# Nanobody substitutions against Nmd3

The target is an Nmd3 N-terminal domain-containing protein from Archaeoglobales.

Target sequence: MKHPCLVQIRDVDYKKLEDVVNRAGRFNVEVSKVKNGVDIYFDDVNDARVFISNVKKIHNFSIKFSTRFAGVRGGRVRVLFVYCLRGQHF

Starting nanobody, numbered sequentially along the chain: QVQLVESGGGLVQVGGSLRLSCVVSGSIFNILRFGWYRQAPGKRREMVADINFFDRTSYAGSVKGRFTISRDNAKKTSYLQMNNVKPEDTGVYYCRLWSARSYWGQGTQVTVSS

Predicted structure:
């Protein structure tokens, strides 16, 4: 799996979104714009966790972890690890 | 390998216009930010203009209102439109990009003559 981890950034103002995307650029990521944020695909789950640790020190996020089914290969279930970082406005 | 090639430099008269281009070649995944810098003889390299992933721009005070940075993601290219040029705009102009690391071009000379 080329990108085993997705970090979703949701419901943050543009200044925070710009900072988060700049910080993601230190890693091997693919970034996609979505309606209310960005999707950041990491090629390494540990890099994603380092990134999350770094951004939560600076910005207030709620963080939800989940997995998504990503198929079967060689009799093994493959999963996409998903972290949703949602901005805290309230 | 990632390479940045600046073009469009040359001689331009005071008050004239010039458009610089920076074309990125090689295997690069995301271009999160472009910057243009310049260096005159005997001076430090200075930032001129910057454009981020969201097309938000920033300019040095000395070029505000005269220069415009833009980008074309499909062509992996940044542009610097230089209008109403002044003698102090003379120098070597460098393109920079940010991805997993930053990369620099080799520069293109701009000479403003009266």
């Amino acid at each position: 799996m080329k990108h085993p981890c997705l970090v979703q950034i949701r419901d943050v103002d543009y200044k925070k979104l710009e900072d988060v995307v700049n910080r993601a650029g230190r890693f091997n990521v693919e970034v996609s714009k979505v309606k209310n944020g960005v999707d950041i695909y990491f090629d390494d789950v540990n890099d994603a966790r380092v990134f999350i640790s770094n951004v939560k020190k600076i910005h207030n996020f709620s963080i939800k972890f989940s997995t998504r089914f990503a198929g079967v290969r060689g009799g093994r279930v493959r999963v996409l690890f998903v972290y949703c970082l949602r901005g805290q406005h309230f | 390998q990632v390479q940045l090639v600046e073009s469009g430099g040359g001689l331009v008269q005071v008050g004239g216009s010039l458009r610089l281009s920076c074309v990125v070649s090689g295997s690069i995944f995301n271009i999160l930010r472009f910057g243009w810098y310049r260096q005159a003889p005997g001076k430090r390299r200075e930032m001129v203009a910057d454009i981020n992933f969201f097309d938000r721009t920033s300019y040095a005070g000395s070029v505000k209102g005269r220069f415009t940075i833009s980008r074309d993601n499909a062509k992996k290219t940044s542009y610097l439109q230089m209008n109403n040029v002044k003698p102090e705009d003379t120098g070597v102009y460098y393109c920079r990009l940010w991805s997993a690391r930053s990369y620099w071009g080799q520069g293109t000379q701009v000479t403003v003559s009266s």

All structures and binding effects here are computed, not measured.

## Aromatic positions in the binder's loops

With F53E in CDR2, the first trial's binder is predicted to bind less well than the starting design. Neither settles into a reliable placement on the target, so no contact explains the difference.

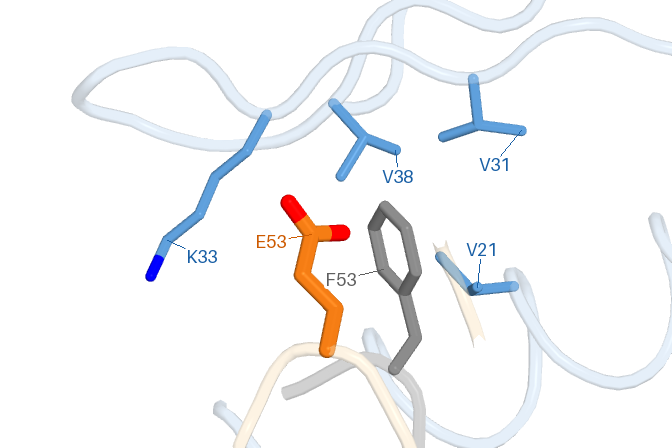
F53E near target V21, V31, K33 and V38, with the old side chain gray, the new one orange and target residues blue. Dashes in these pictures mark polar contacts in a single prediction; some don't hold up in repeat predictions, and the text doesn't count them.

In trial 2, the binder bearing F29Y+R33T+F54M is predicted to underperform the starting design. Its position on the target is still unresolved, and the three substitutions cannot be judged separately.

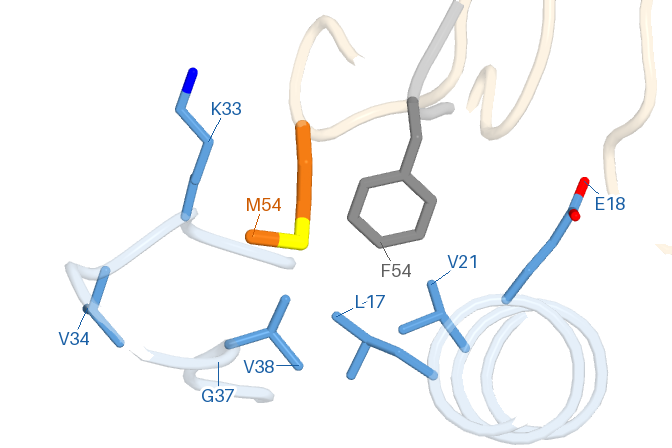
F54M with target L17, E18, V21, K33 and V38.

The computed consequence of F29K+W98L in trial 3 is greatly strengthened binding, and this variant becomes the reference. A defined complex now appears. In CDR1, binder K29 forms a salt bridge with target D43, rests against target N28 and V29, and hydrogen-bonds through its backbone to that N28. Lysine suits such a spot, offering a nonpolar stem and a positive tip. Binder L98 in CDR3 makes no lasting contact, although removing the bulky tryptophan may also contribute.

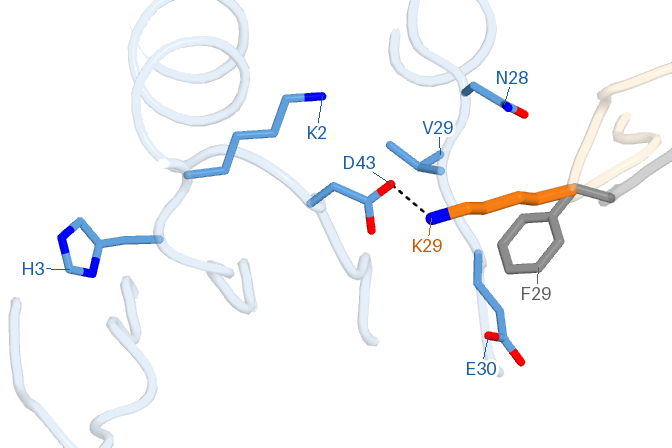
F29K with target N28, V29, E30 and D43.

## CDR2 and the neighboring loops

In trial 4, K29E+N30E+F53Y severely compromises predicted affinity, and the defined complex disappears. In the reference, binder N30 lies against target E30 and hydrogen-bonds to the backbone of target V31, while binder F53 contacts target V21, V31 and K33. The new glutamates would face the acidic target residues D43 and E30. Repulsion is therefore a plausible cause, though the tyrosine's effect is not isolated.

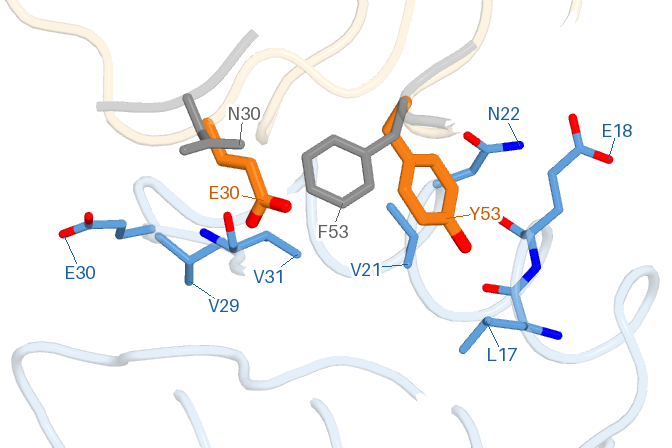
F53Y and N30E laid onto the earlier design's pose, with target V21, V29, E30 and V31.

Against the reference, the D55Y variant of trial 5 loses heavily on predicted affinity. Binder D55 in CDR2 forms a salt bridge with target K33, which a neutral tyrosine cannot replace. Lost charge or added bulk could explain why the variant has no dependable binding position.

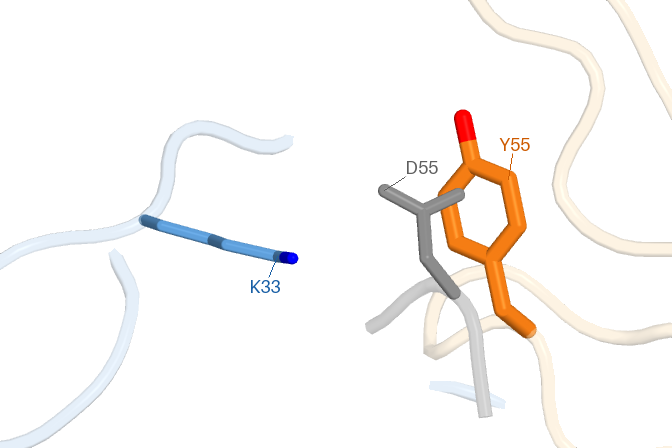
D55Y with target K33.

Trial 6 places I28L+F54D+S99T on the binder and leaves predicted binding about level, so the reference stands. Binder F54 covers a largely nonpolar patch of target Y14, L17, V21, K33 and V38. Aspartate gives up most of that coverage but hydrogen-bonds to target Y14 and pairs with target K33, which may compensate. Binder L28 leans on target R26 where I28 only grazes target N28, and binder T99 keeps the serine's contact with target G25.

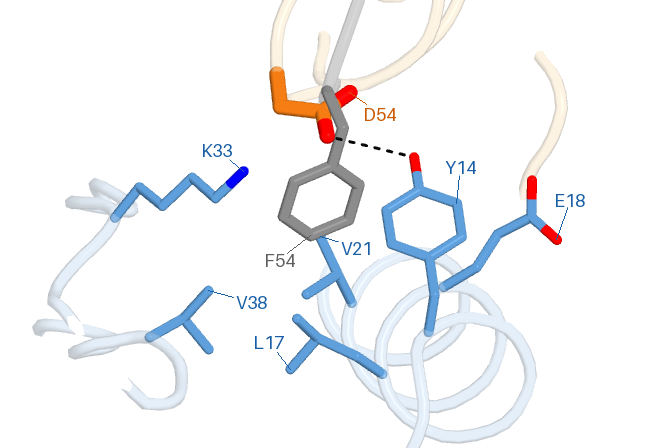
F54D with target Y14, L17, V21, K33 and V38.

With F54G+S99N in place in trial 7, the binder is expected to bind far less well, and its placement becomes uncertain. Glycine offers neither the ring's nonpolar surface nor the aspartate's polar bonds, and it may loosen CDR2. The change at binder 99, beside target G25, could share responsibility.

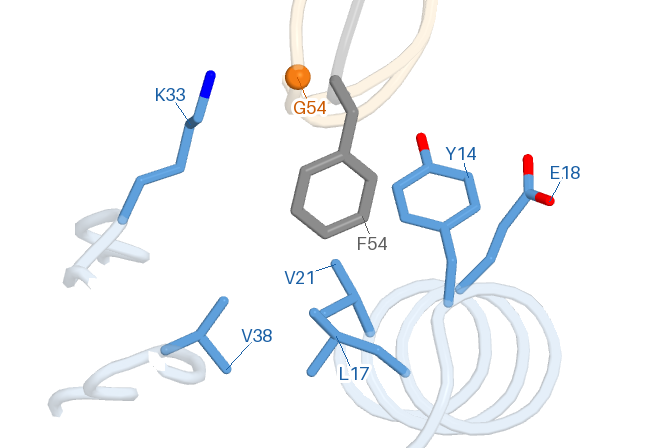
F54G with target Y14, L17, V21, K33 and V38.

The binder bearing S27L in trial 8 falls short of the reference in predicted binding. The backbone of binder S27 hydrogen-bonds to target N28, whereas L27 makes no persistent contact. Binder K29 also loses its backbone bond to that residue, and binder L32 leaves target V21. Leucine seems to shift CDR1, at a cost that a new backbone bond between binder A100 and target G25 does not cover.

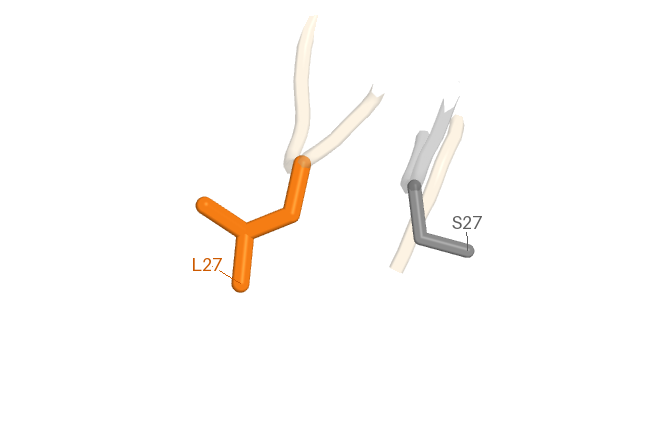
S27L, with no target residue close enough to be drawn.

The modelled consequence of N52L in trial 9 is sharply weakened binding. Binder N52 in CDR2 hydrogen-bonds to Y14 and E18 on the target helix. Leucine is similar in size but cannot form these bonds, which probably explains why no well-defined complex remains.

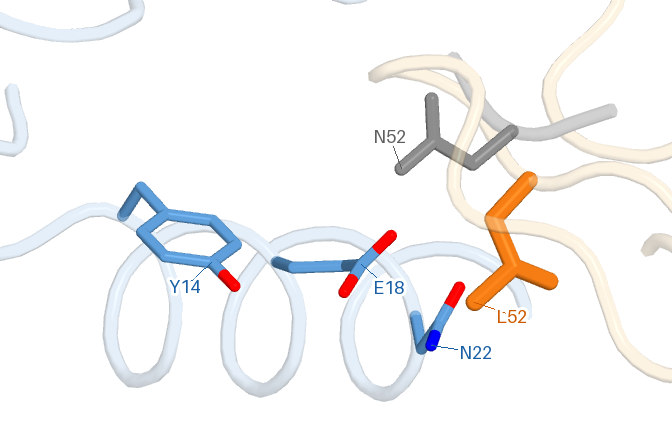
N52L with target Y14, E18 and N22.

N52K, in trial 10, also badly compromises predicted affinity and leaves the binding position unresolved. Lysine could in principle pair with target E18, but it is longer than asparagine and only donates hydrogen bonds. The site appears to need a short polar group more than an opposite charge.

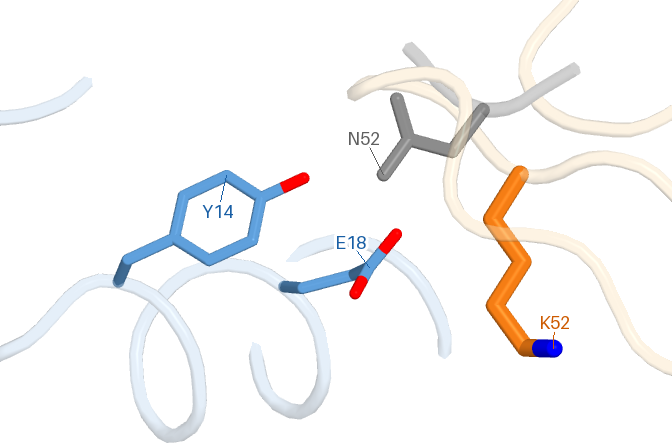
N52K with target Y14 and E18.

## CDR1 and the target strand

Against the reference, the N30T variant of trial 11 wins by a wide margin on predicted affinity and becomes the new reference. Binder T30 keeps the asparagine's hydrogen bond to the backbone of target V31, adds one to the backbone of target V29, and packs against target V31 instead of E30. Threonine's hydroxyl and methyl groups plausibly suit a strand that presents backbone polar groups beside a valine.

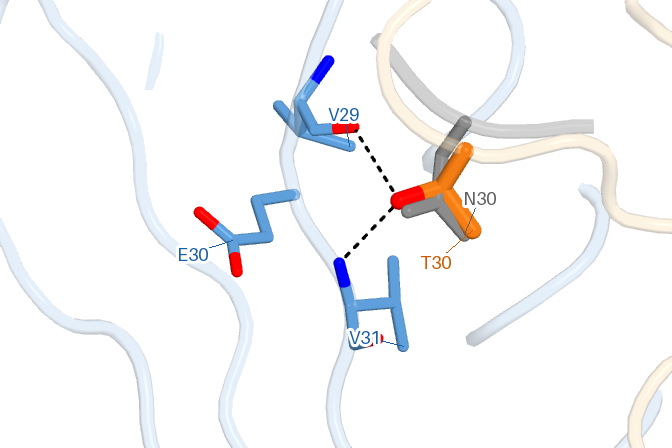
N30T with target V29, E30 and V31.

Trial 12 introduces I28R, and predicted binding drops below the reference. Binder I28 only skims target N28, while arginine lies against it and hydrogen-bonds to the backbone of target G25 and F27. In CDR2, however, binder N52 loses its bond to target Y14 and binder D55 its salt bridge with target K33, although binder R56 gains one with target E18. The local gains may come at the expense of the overall fit.

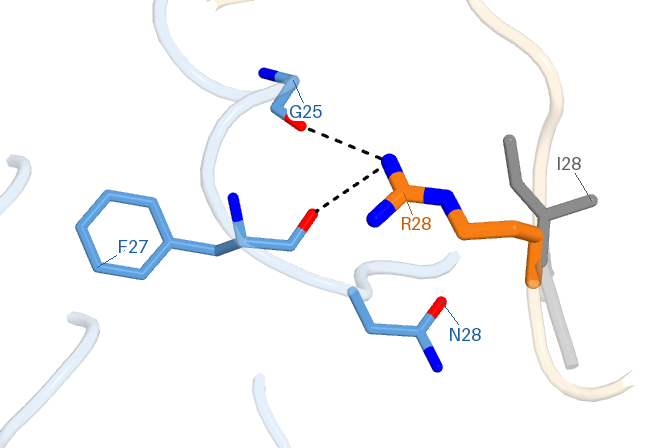
I28R with target G25, F27 and N28.

With L32I+A100G+R101G in trial 13, the binder is predicted to bind better, and it takes over as the reference. Binder L32 contacts only target V21, whereas I32 also reaches target G25 and V31. In CDR3, binder A100 rests on target R26 and binder R101 has no stable partner; both glycines instead form backbone-to-backbone hydrogen bonds with target G25, perhaps because they let the loop approach closely. Binder R33 gains bonds to target E18 and N22, while binder S27 and K29 lose their backbone bonds to target N28. No single substitution can be credited.

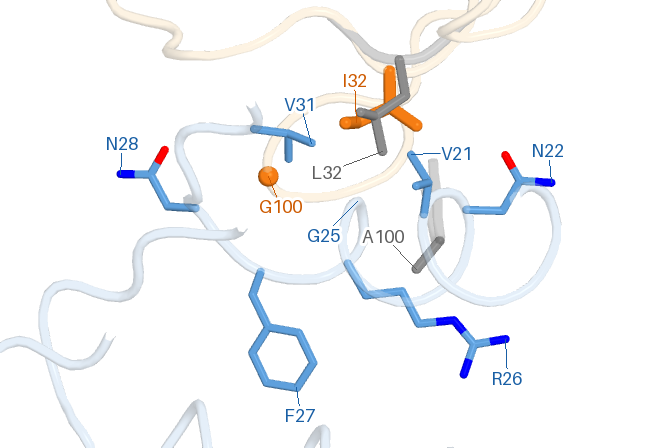
L32I and A100G with target V21, N22, G25, R26 and V31.

In trial 14, the binder bearing K29I+T30Y is predicted to fall far behind the reference. Binder I29 loses the lysine's salt bridge with target D43 and its packing on target N28 and V29. Binder Y30 retains the contacts with target E30 and V31 but lacks the backbone-to-backbone bond with target V29. Binder R33 also parts from target E18, so the disturbance seems to spread along the loop.

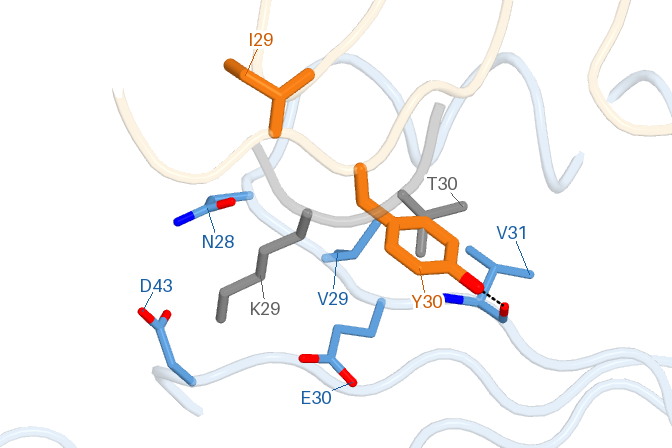
T30Y and K29I with target N28, V29, E30, V31 and D43.

## The loops facing the target helix

The predicted consequence of N52T+G100T in trial 15 is weakened binding. Binder T52 still hydrogen-bonds to target E18 but no longer to Y14, and binder T100 merely brushes target G25 without the glycine's backbone bond. The complex stays defined, unlike with leucine or lysine at binder 52, consistent with a short polar residue partly filling the asparagine's role.

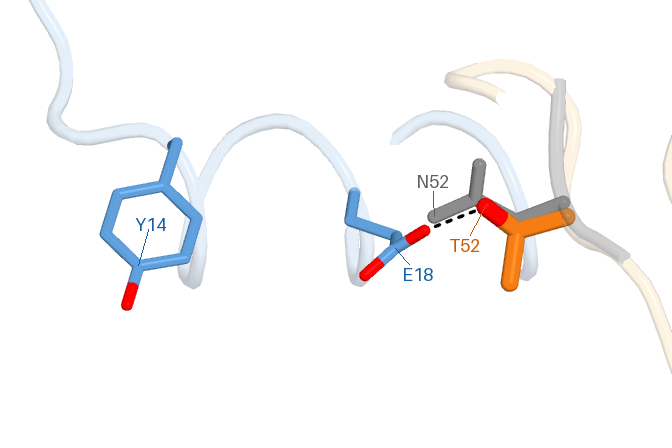
N52T with target Y14 and E18.

In trial 16, T30I+L98Y strongly compromises computed affinity. Binder I30 still touches target V31, but threonine's hydroxyl is gone, as are the hydrogen bonds to the target strand. Binder L98, which in the current reference packs against target N22 and G25, gives way to a tyrosine that contacts only N22. Either change could account for the loss.

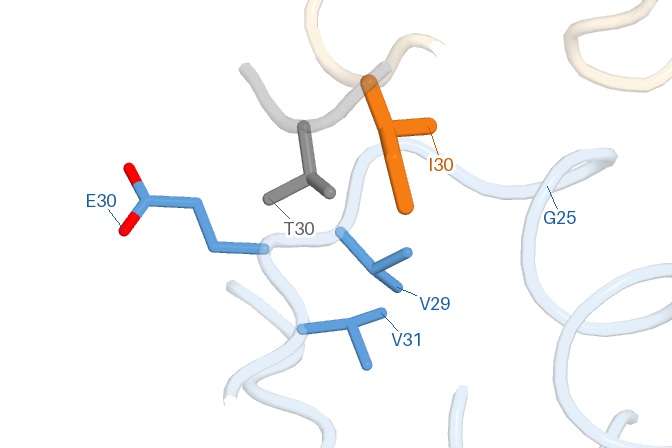
T30I with target G25, V29, E30 and V31.

Against the reference, the F54Y+R56L+S99N variant of trial 17 loses on predicted affinity. Binder Y54 keeps target Y14 and L17 but trades V21 and V38 for K33, suggesting that its hydroxyl fits poorly among the valines. Binder L56 packs against target Y14 as arginine does, and binder N99, like serine, hardly engages the target. Binder I32 also loses target G25 and V31, and the effects cannot be separated.

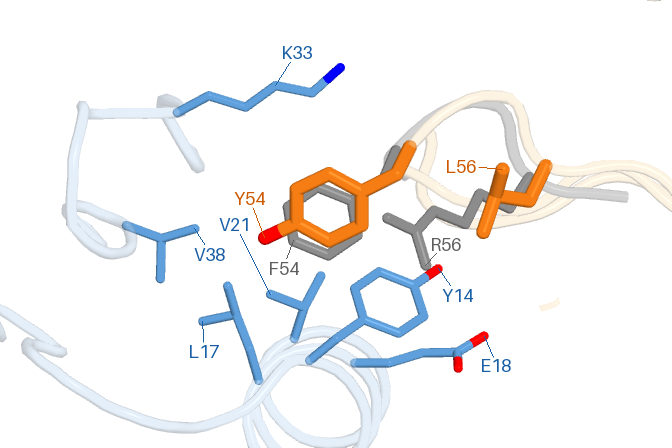
F54Y and R56L with target Y14, L17, V21, K33 and V38.

## The interface as a whole

The best design is the trial 13 variant, which carries F29K+N30T+L32I+W98L+A100G+R101G. It has a confidently modelled interface and is predicted to bind far better than the starting design.

Final sequence: QVQLVESGGGLVQVGGSLRLSCVVSGSIKTIIRFGWYRQAPGKRREMVADINFFDRTSYAGSVKGRFTISRDNAKKTSYLQMNNVKPEDTGVYYCRLLSGGSYWGQGTQVTVSS

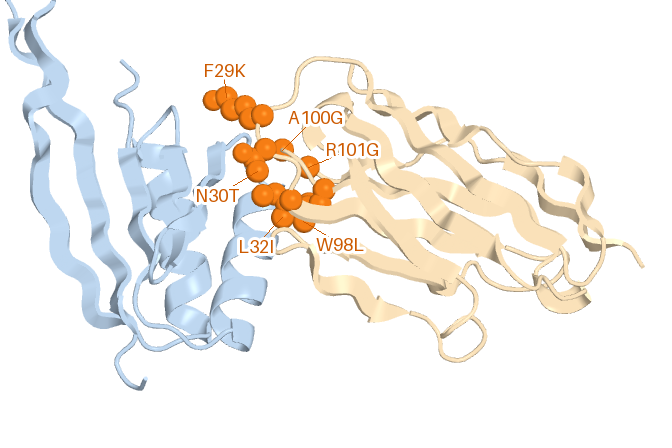
The final complex, with the target pale blue, the binder pale orange and side chains that differ from the start as orange spheres.

In CDR1, the predictions favor lysine at binder 29 facing target D43, and threonine at binder 30 hydrogen-bonding to the target strand, the clearest gain from a single substitution. Binder I32 supplies nonpolar packing against target V21, G25 and V31, while binder R33 engages target E18 and N22.

In CDR2, they favor asparagine at binder 52 to link target Y14 and E18. Binder F53 and F54 cover the nonpolar surface around target V21, although aspartate at 54 is tolerated in one combination. Aspartate at binder 55 is preferred to tyrosine, even though its salt bridge is absent from the final model. In CDR3, the favored combination is leucine at binder 98 with glycines at 100 and 101, whose backbones bond to target G25.

The predictions argue against leucine or lysine at binder 52, leucine at 27 and arginine at 28. On the weaker evidence of combined substitutions, they also discourage acidic or large nonpolar residues at binder 29 and 30, and glycine at 54. A new local contact appears to help only when the rest of the interface stays well seated.